# Reading an antibody interface on CheD, swap by swap

The starting design is an antibody Fv modelled against a patch of helices and loops on the probable chemoreceptor glutamine deamidase CheD from Bacillota. Every structure and binding outcome here is a computed estimate, and none has been measured.

Target sequence: MTSIETTVVKVGIADLKIIQFPQLIRTSGLGSCVGTVIYDDKKEIAGLSHVLLPYSQQGKQANTNPYKYADTAISYLYNELLKRGANQSSLKAKLAGGAQMFQLRTGSDLMRIGPRNVESVELALAEFGIPIVSKDVGGNLGRTIEFDPRSKLLAVRKINQEVIMI

Starting design: VH: EVQLVESGGGLVQPGGSLRLSCAASGYTFGGFILHWVRQAPGKGLEWVGMIVFLTGLSRFNPNFKDRFTISADTSKNTAYLQMNSLRAEDTAVYYCATPANKSGRRDYWGQGTLVTVSS VL: DIQMTQSPSSLSASVGDRVTITCKSSQSIFYDIHGKFRLAWYQQKPGKAPKLLIYWASDRASGVPSRFSGSGSGTDFTLTISSLQPEDFATYYCQQRWNYRVTFGQGTKVEIK

Structure prediction before any mutation:
């Protein structure tokens, strides 16, 4: 590579990836899902997790895709960043998503996946001592997010709204 | 080095209330989980609940669901356990602890504060 | 909730003995994708706060002597003291924290014979 070219690494639902400058990292489709960026505040390395469900399941499908659940995905992302040279004391997080897209009149608790995803991501980050610097969570709108590991800014796009930087 | 100090224990009548404090030193703010754990005389350890300092997010042992709450004041680096409607069975030493959350190599416990619920 | 059952509830042993304490969970404890379980072992002496010995089922905490070891997976976990020392007479607890809810075993008291 003879020049600095920006490439955008895309992360799908129930997946995660790690990038370094000059790459950007993006995920879309954050309805009730939560996009979590963990980055090194002193280096230009970051990872993004797109979690679908809050807690892993025992003796079932939990081990078929650990990136699907907040508790296992955040643990993996933390350890992989350290293996790739991130400093534990420099790790920071930013997150977005966790919308409640529909409220049933009958009040089914199963339809509150968004808030529970946010809760589990926050618990997992707290377990590893990773501070949350900014977040844009909840509400009723889907989000697309993109992170720049040099500027440390997370762009958040909601339908019919201006992009905000957090 | 991290130090945790519980305070606010004492004698209280059944039906009464008491607030315990856990003052932490040697921490940087944010990101930490703090647990309350109790031990009745001659009994084992029982988890009461936890709080994430920065966010105020908490979880409780269901056995305490409507009587106890956990809060934190980050400006004072202190967590609180509010205990209401106390019963004789709540007599215990109450510890605060921070789990070994950064790599898992050690945790920190206070020395405990005694709560006695008796008439 | 996950219940943790320790065996035995108490035991008597002499200095130099090999001691084994077991802890069984009521359901499989989910492991981290790095092959770790959220299970810990604590030592407690009378009038003192608990002290962490083992975390993630098998990893020794800082400053813990090498005679302490942990093993196991799934539902069955073991703490082993390879050569019991006078300072090891204490009560031992296992602890799980799967799904960020904490449960302790009932404890195992290790007494001098």
């Amino acid at each position: 590579m003879t020049s600095i070219e920006t490439t955008v690494v895309k992360v799908g639902i129930a997946d995660l990836k790690i990038i370094q400058f000059p790459q950007l990292i993006r995920t879309s489709g954050l309805g009730s899902c939560v996009g979590t960026v963990i980055y090194d505040d002193k280096k230009e390395i970051a990872g993004l997790s797109h979690v679908l469900l809050p807690y892993s399941q025992q003796g079932k499908q939990a081990n078929t895709n650990p990136y699907k659940y907040a508790d296992t995905a955040i643990s993996y992302l933390y350890n992989e960043l350290l293996k790739r040279g991130a400093n534990q004391s420099s790790l920071k997080a930013k997150l977005a998503g966790g919308a409640q897209m529909f409220q049933l009149r009958t009040g089914s608790d199963l339809m509150r996946i968004g808030p529970r995803n946010v809760e589990s991501v926050e618990l997992a980050l707290a377990e590893f001592g990773i501070p949350i610097v900014s977040k844009d969570v909840g509400g009723n709108l889907g989000r697309t997010i993109e992170f720049d590991p040099r500027s440390k800014l997370l762009a958040v796009r909601k339908i019919n709204q201006e992009v905000i930087m957090i | 080095e991290v130090q945790l100090v519980e305070s606010g224990g004492g004698l209280v009548q059944p039906g009464g209330s008491l607030r315990l404090s856990c003052a932490a030193s040697g921490y940087t703010f944010g990101g930490f989980i703090l647990h309350w754990v109790r031990q009745a005389p001659g009994k084992g350890l029982e988890w009461v609940g936890m709080i994430v300092f920065l966010t105020g997010l908490s979880r409780f042992n269901p056995n305490f669901k409507d009587r106890f709450t956990i809060s934190a004041d980050t400006s004072k680096n202190t967590a609180y356990l509010q205990m209401n409607s106390l019963r004789a069975e709540d007599t215990a030493v109450y510890y605060c602890a921070t789990p070994a959350n950064k790599s898992g190599r050690r945790d920190y416990w206070g020395q405990g504060t005694l709560v006695t619920v008796s008439s | 909730d996950i219940q943790m059952t320790q065996s035995p509830s108490s035991l008597s042993a002499s200095v130099g003995d090999r001691v084994t304490i077991t802890c069984k969970s009521s359901q499989s404890i989910f492991y981290d994708i790095h092959g770790k379980f959220r299970l810990a072992w604590y030592q407690q002496k009378p009038g003192k706060a608990p002290k962490l010995l083992i975390y993630w089922a098998s990893d020794r905490a800082s400053g813990v002597p090498s005679r302490f070891s942990g093993s196991g997976s799934g539902t069955d976990f073991t703490l082993t003291i390879s050569s019991l020392q006078p300072e090891d007479f204490a009560t031992y607890y296992c602890q799980q924290r799967w799904n960020y809810r904490v449960t302790f075993g009932q404890g195992t008291k290790v007494e001098i014979k």

Binder residues carry H: or L: for the heavy or light chain, and target residues have no prefix. Numbering runs sequentially along each chain.

The heavy chain lies along one helix, with H:I33 and H:V52 against A126 and H:L57 against E119 and L123. H:R59 forms a salt bridge with E119 and a hydrogen bond to Y55. The light chain's CDR-L1 loop covers P66, T72, S75 and Y76, while in CDR-L3, L:W98 meets Q58 and L:Y100 sits among Y55, D71, L123, A124 and E127.

## 1. Swaps in CDR-H1, H2 and L3

What happens with H:G31→W, H:V52→Y, H:R59→L and L:Y100→V? The glycine grazes A126 and G129, the valine meets A126, the arginine holds Y55 and E119, and the tyrosine hydrogen-bonds to E127.

Predicted binding is far weaker than at the start, and no reliable pose emerges. Lost polar partners or crowding near A126 could be responsible.

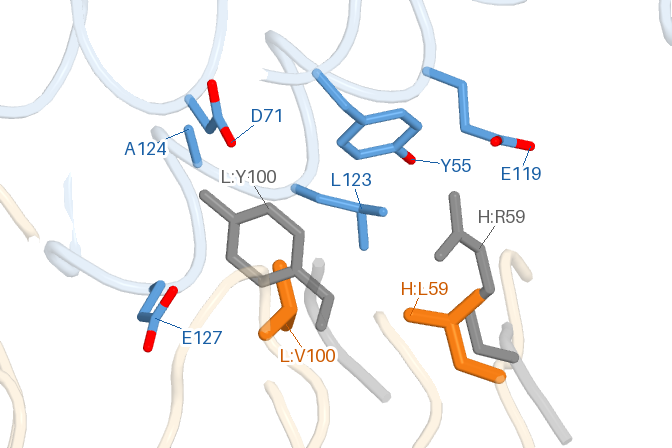
L:Y100→V and H:R59→L near Y55, E119, L123 and E127, with old side chains gray, new ones orange and target residues blue. In every panel, a dashed line is a polar contact in that particular model; the description keeps to bonds found in a majority of the models.

## 2. Swaps in CDR-L1 and L3

How about L:S28→Y, L:H34→Y, L:W98→F and L:Y100→R? The serine skims Q58, the tryptophan rests on it, the histidine contacts Y76 and N79, and the tyrosine spans Y55, L123 and E127.

This is a poorer predicted binder than the start, with no dependable placement. Arginine may fit badly where the ring lay against L123, though its effect is not isolated.

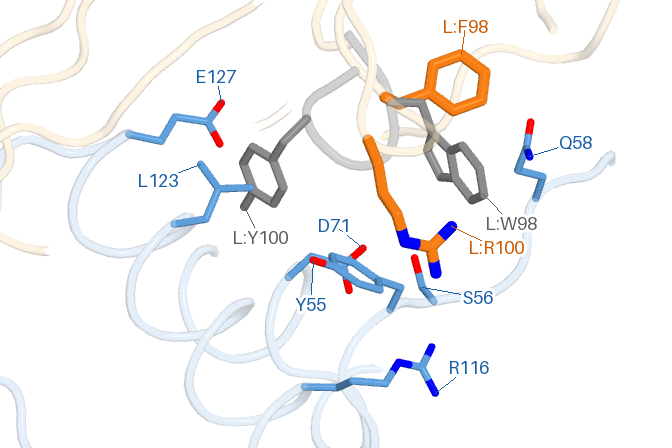
L:Y100→R and L:W98→F near Y55, Q58, L123 and E127.

## 3. One swap in CDR-H1

What does H:G31→N do, where glycine only brushes A126 and G129?

It is predicted to strengthen binding and is carried forward in the best design so far. Asparagine rests against A126 and hydrogen-bonds to the I130 backbone. Its short amide seems to suit this exposed main chain, outweighing the lost contact between H:M50 and L123.

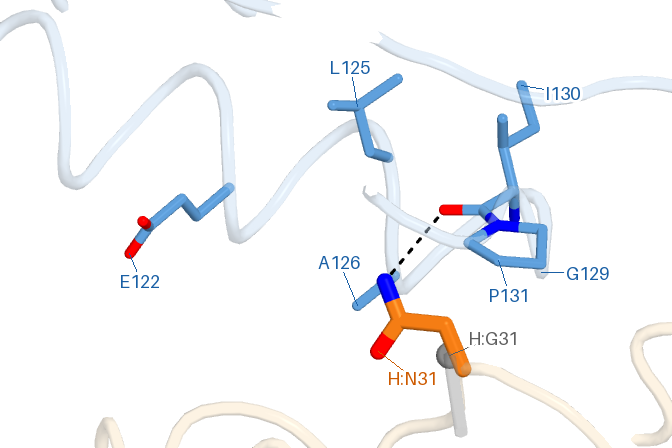
H:G31→N near A126, G129 and I130.

## 4. Swaps in CDR-H1, L1 and L3

Where do H:I33→L, L:D32→Y, L:W98→F and L:N99→S lead? The isoleucine lies on A126 and E127, the aspartate hydrogen-bonds to S75, and the other two touch Q58 and Y55 respectively.

The design comes out far behind in the prediction. Without a trustworthy pose, contacts cannot tell us why.

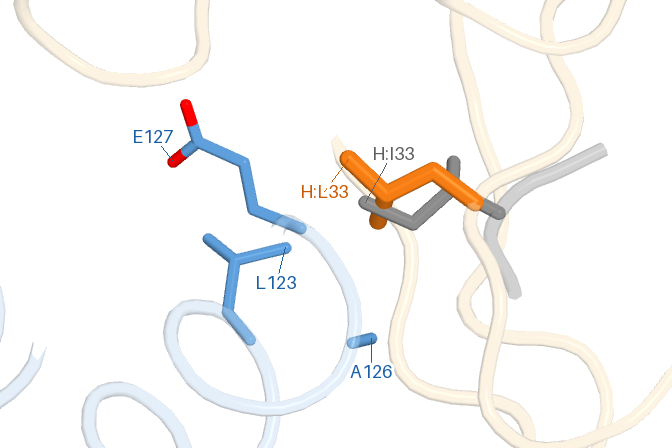
H:I33→L near L123, A126 and E127.

## 5. Rings and aliphatic side chains

What follows from H:F32→L, L:I29→L, L:Y31→F and L:W98→Y? H:F32 grazes A126, L:I29 has no stable target partner, L:Y31 lies against S75 and F128, and L:W98 meets Q58.

Together they are predicted to weaken binding. Neither leucine holds the target, L:Y98 bonds to the S56 backbone, and L:F31 keeps S75 but trades F128 for D71. Giving up that aromatic neighbour may contribute.

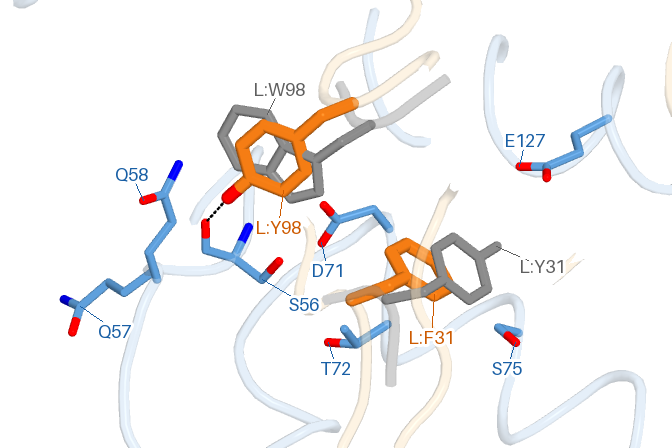
L:Y31→F and L:W98→Y near S56, Q58, D71 and S75.

## 6. Swaps across four loops

How do H:R59→N, H:S103→D, L:Y31→M and L:W56→F fare? The arginine engages Y55 and E119, the serine has no lasting contact, and both aromatics touch F128.

The design underperforms in silico. H:D103 just reaches Q88, and the other new residues make no steady contact. New contacts elsewhere with G129 and T72 apparently cannot replace the salt bridge and the packing around F128.

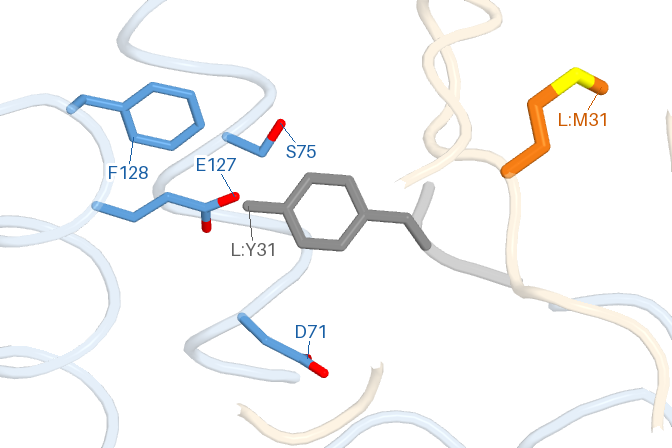
L:Y31→M near S75 and F128.

## 7. Swaps in CDR-H1, H3 and L1

What about H:N31→Y, H:F32→A, H:N101→I and L:Y31→Q? H:N31 bonds to the I130 backbone, H:F32 skims A126, H:N101 skims F128, and L:Y31 meets S75 and F128.

The combination is predicted to be damaging. H:Y31 lies on G129 and P131, while the other replacements make only glancing contact. Losing the I130 bond and the light-chain ring are plausible costs.

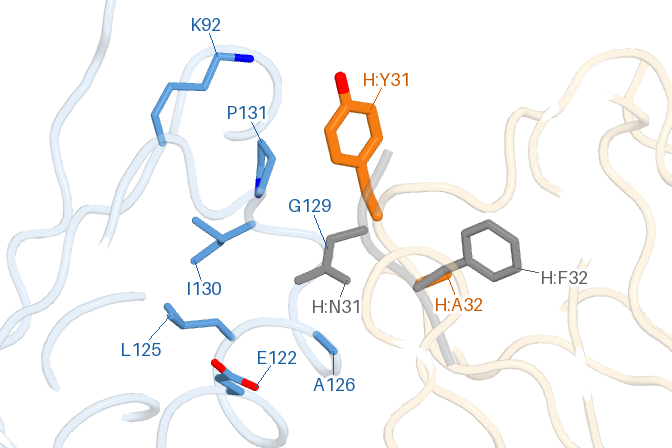
H:N31→Y and H:F32→A near A126, G129, I130 and P131.

## 8. Neighbouring pairs

What comes of H:F32→S, H:I33→D, L:Y31→F and L:D32→Y? The heavy pair borders A126, with H:I33 also on E127. Both light residues contact S75, and L:Y31 also touches F128.

This design falls behind in the prediction. The heavy pair only grazes A126, L:Y32 finds no stable partner, and L:F31 meets D71, T72 and S75 but not F128. Aspartate at H:33 gives up nonpolar packing and may also be repelled by E127.

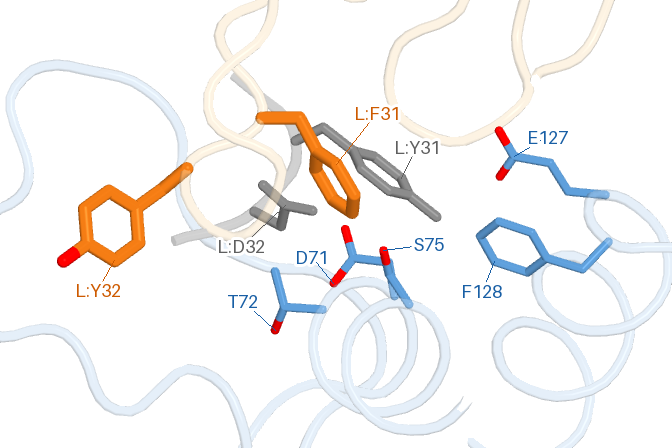
L:Y31→F and L:D32→Y near D71, T72, S75 and F128.

## 9. Tryptophan at L:31

What does L:Y31→W do alone, replacing the ring against S75 and F128?

It is predicted to be tolerated, with little change, and is not kept. Tryptophan retains both contacts, although L:W56 loses F128. A ring that reaches both partners may be what this position needs.

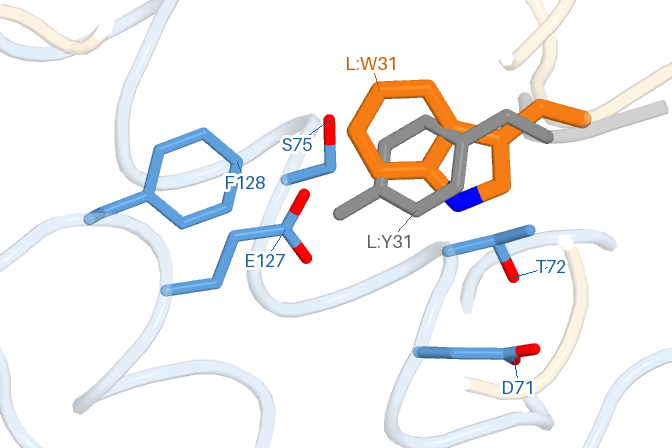
L:Y31→W near S75 and F128.

## 10. Phenylalanine at L:98

And L:W98→F alone, at the ring resting on Q58?

Predicted binding is about the same, so tryptophan stays. Phenylalanine settles on Q57, suggesting that this target loop accepts either ring. That makes it an unlikely sole cause of the results in designs 2 and 4.

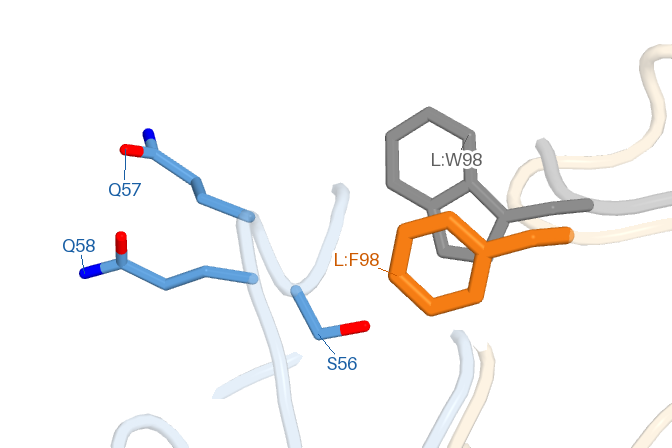
L:W98→F near S56, Q57 and Q58.

## 11. Hydrophobic replacements

How do H:N31→M, H:V52→L, H:R59→W and L:Y31→L play out? The first two old residues meet A126, the asparagine also bonds to I130, the arginine holds Y55 and E119, and the tyrosine touches S75 and F128.

They give a poorer predicted binder. H:M31 loses contact, H:L52 meets E122 and L123, H:W59 meets L123, and L:L31 keeps only S75. H:L57 and L:Y100 both leave L123, so the added bulk may merely displace existing packing while polar bonds disappear.

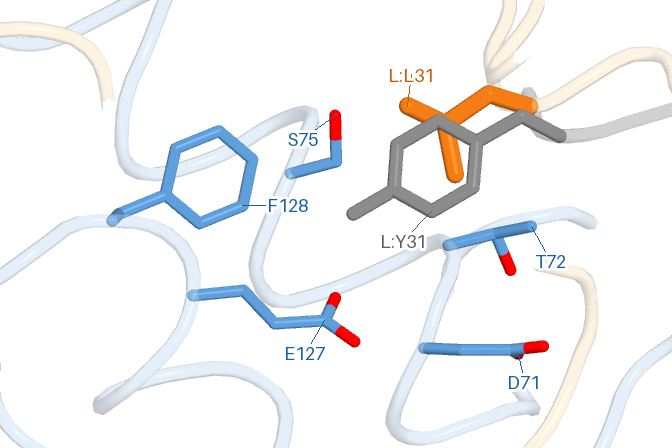
L:Y31→L near S75 and F128.

## 12. Swaps in CDR-H1, L1 and L2

What should we expect from H:F32→L, L:I29→L, L:H34→D and L:W56→V? The first two old residues have little or no target contact, while the histidine lies on Y76 and the tryptophan on F128.

The design underperforms badly in silico and has no reliable pose. Shrinking L:W56 is one suspect, but the leucine swaps, shared with design 5, could also alter loop shape.

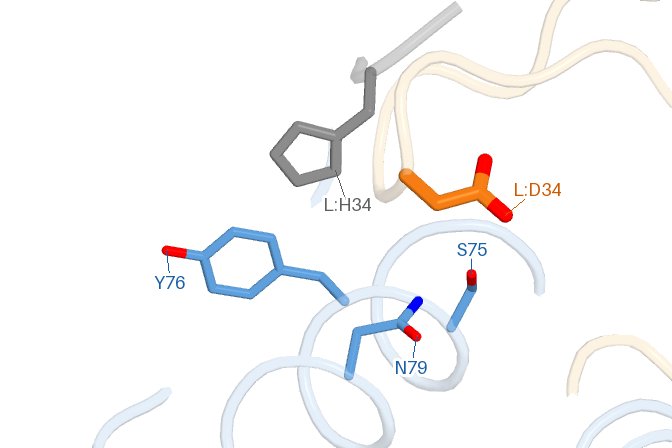
L:H34→D near S75, Y76 and N79, with the variant laid onto the earlier design's pose.

## 13. Valine at L:33

What is the effect of L:I33→V, which trims one carbon from a side chain on P66 and Y76?

The prediction is about level, and the swap is not kept. Valine contacts T72 and S75 instead, perhaps offsetting the contacts lost by L:Y31, L:H34 and L:W56.

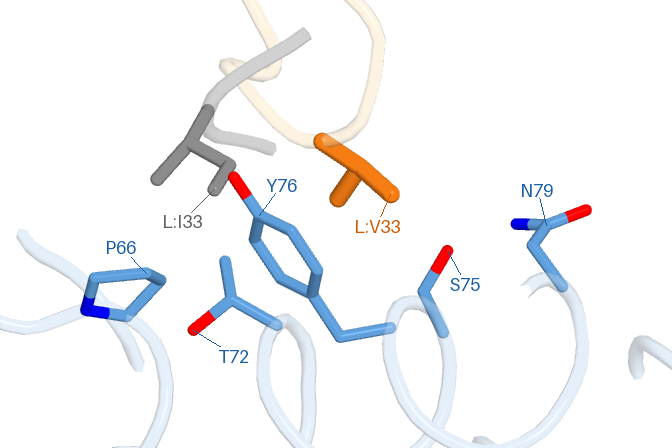
L:I33→V near P66, T72, S75 and Y76.

## 14. Acidic and aliphatic replacements

Where do H:F32→I, L:D32→E, L:H34→D and L:V102→L take us? The phenylalanine brushes A126, the aspartate bonds to S75, the histidine touches Y76, and the valine has no stable target contact.

This design comes out ahead in the prediction, and all four swaps enter the best design so far. L:E32 hydrogen-bonds to the backbones of Q61 and A62, while the other three make little or no contact. Elsewhere, H:K102 gains a main-chain bond with E127, and some light-chain packing on Y55 and F128 is lost.

Glutamate's extra reach is a plausible explanation, though no design isolates it. L:H34→D also appears in design 12, so a swap cannot be judged from one combination.

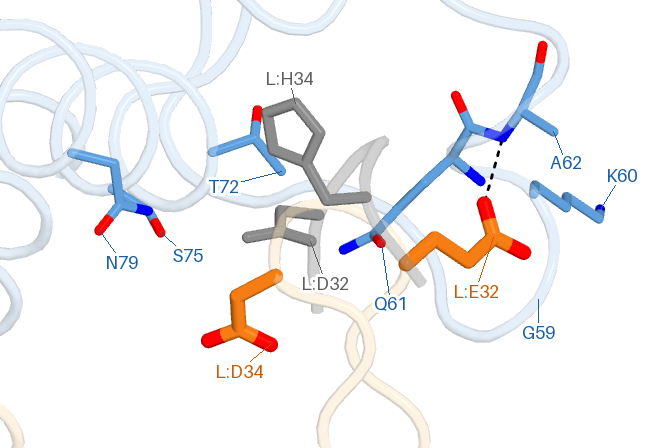
L:D32→E and L:H34→D near Q61, A62, S75 and N79.

## 15. Swaps in CDR-H3, L1 and L3

On this new base, what do H:S103→R, L:S28→I, L:I33→F and L:Y100→M do? The serines bond through their backbones to Q88 and Q58 respectively, the isoleucine meets P66, and the tyrosine lies on L123 and E127.

They are predicted to weaken binding greatly, leaving no credible pose. Every design replacing L:Y100 loses a reliable placement, which points to that ring, although other swaps always accompany it.

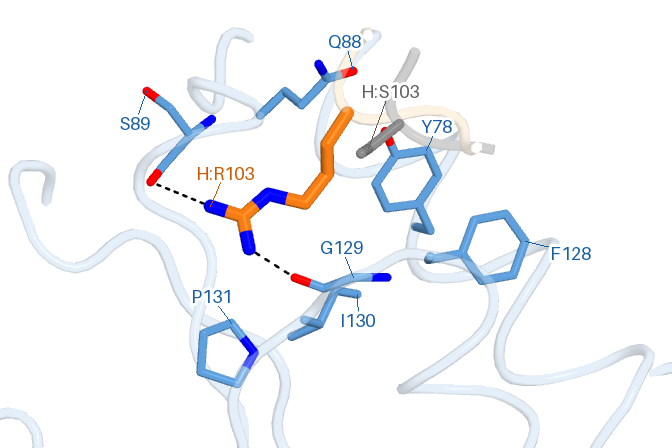
H:S103→R near Y78, Q88 and F128.

## 16. Swaps in CDR-H2, H3 and L3

What about H:L57→V, H:S103→R, L:R97→H and L:W98→L? The leucine covers E119 and L123, the serine engages Q88, the arginine forms a salt bridge with E127, and the tryptophan touches Q58.

This is a far poorer predicted binder than the best design so far. H:V57 and L:L98 keep their partners, but L:H97 loses E127, and H:R103 lies on Y78 and Q88 without the backbone bond. Histidine is shorter than arginine and mostly neutral, so the missing salt bridge is a likely cost. L:Q27 and L:S28 also release Q58.

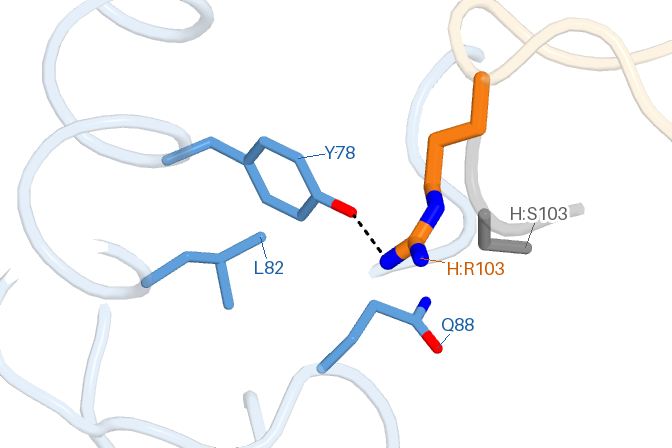
H:S103→R near Y78, L82 and Q88, with the old binder laid onto the new pose.

## What does CheD want from a binder?

Design 14 is the overall best and a far better predicted binder than the start, with a confidently modelled interface. It carries H:G31→N, H:F32→I, L:D32→E, L:H34→D and L:V102→L.

Final design: VH: EVQLVESGGGLVQPGGSLRLSCAASGYTFGNIILHWVRQAPGKGLEWVGMIVFLTGLSRFNPNFKDRFTISADTSKNTAYLQMNSLRAEDTAVYYCATPANKSGRRDYWGQGTLVTVSS VL: DIQMTQSPSSLSASVGDRVTITCKSSQSIFYEIDGKFRLAWYQQKPGKAPKLLIYWASDRASGVPSRFSGSGSGTDFTLTISSLQPEDFATYYCQQRWNYRLTFGQGTKVEIK

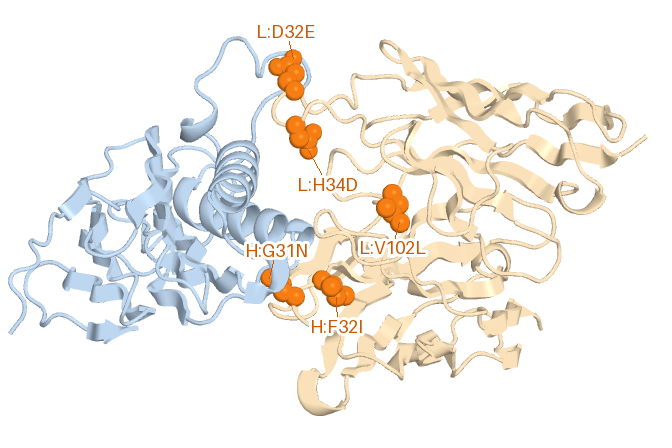
The whole final complex, with the target pale blue, the binder pale orange and side chains that differ from the start as orange spheres.

The predictions favor polar side chains that reach exposed target backbone. Asparagine at H:31, bonding to I130, has the clearest support, while glutamate at L:32, reaching Q61 and A62, is supported only as part of a group.

Along the helix from E119 to F128, they favor aliphatic packing from H:I33, H:V52 and H:L57, tyrosine at L:100, and arginines at H:59 and L:97 to pair with E119 and E127. There is room for tyrosine or tryptophan at L:31, isoleucine or valine at L:33, and tryptophan or phenylalanine at L:98.

They disfavor combinations that replace L:Y100, remove either arginine, put an acid at H:33, or trade the I130 hydrogen bond for hydrophobic bulk. Each of these cautions is inferred from swaps made together.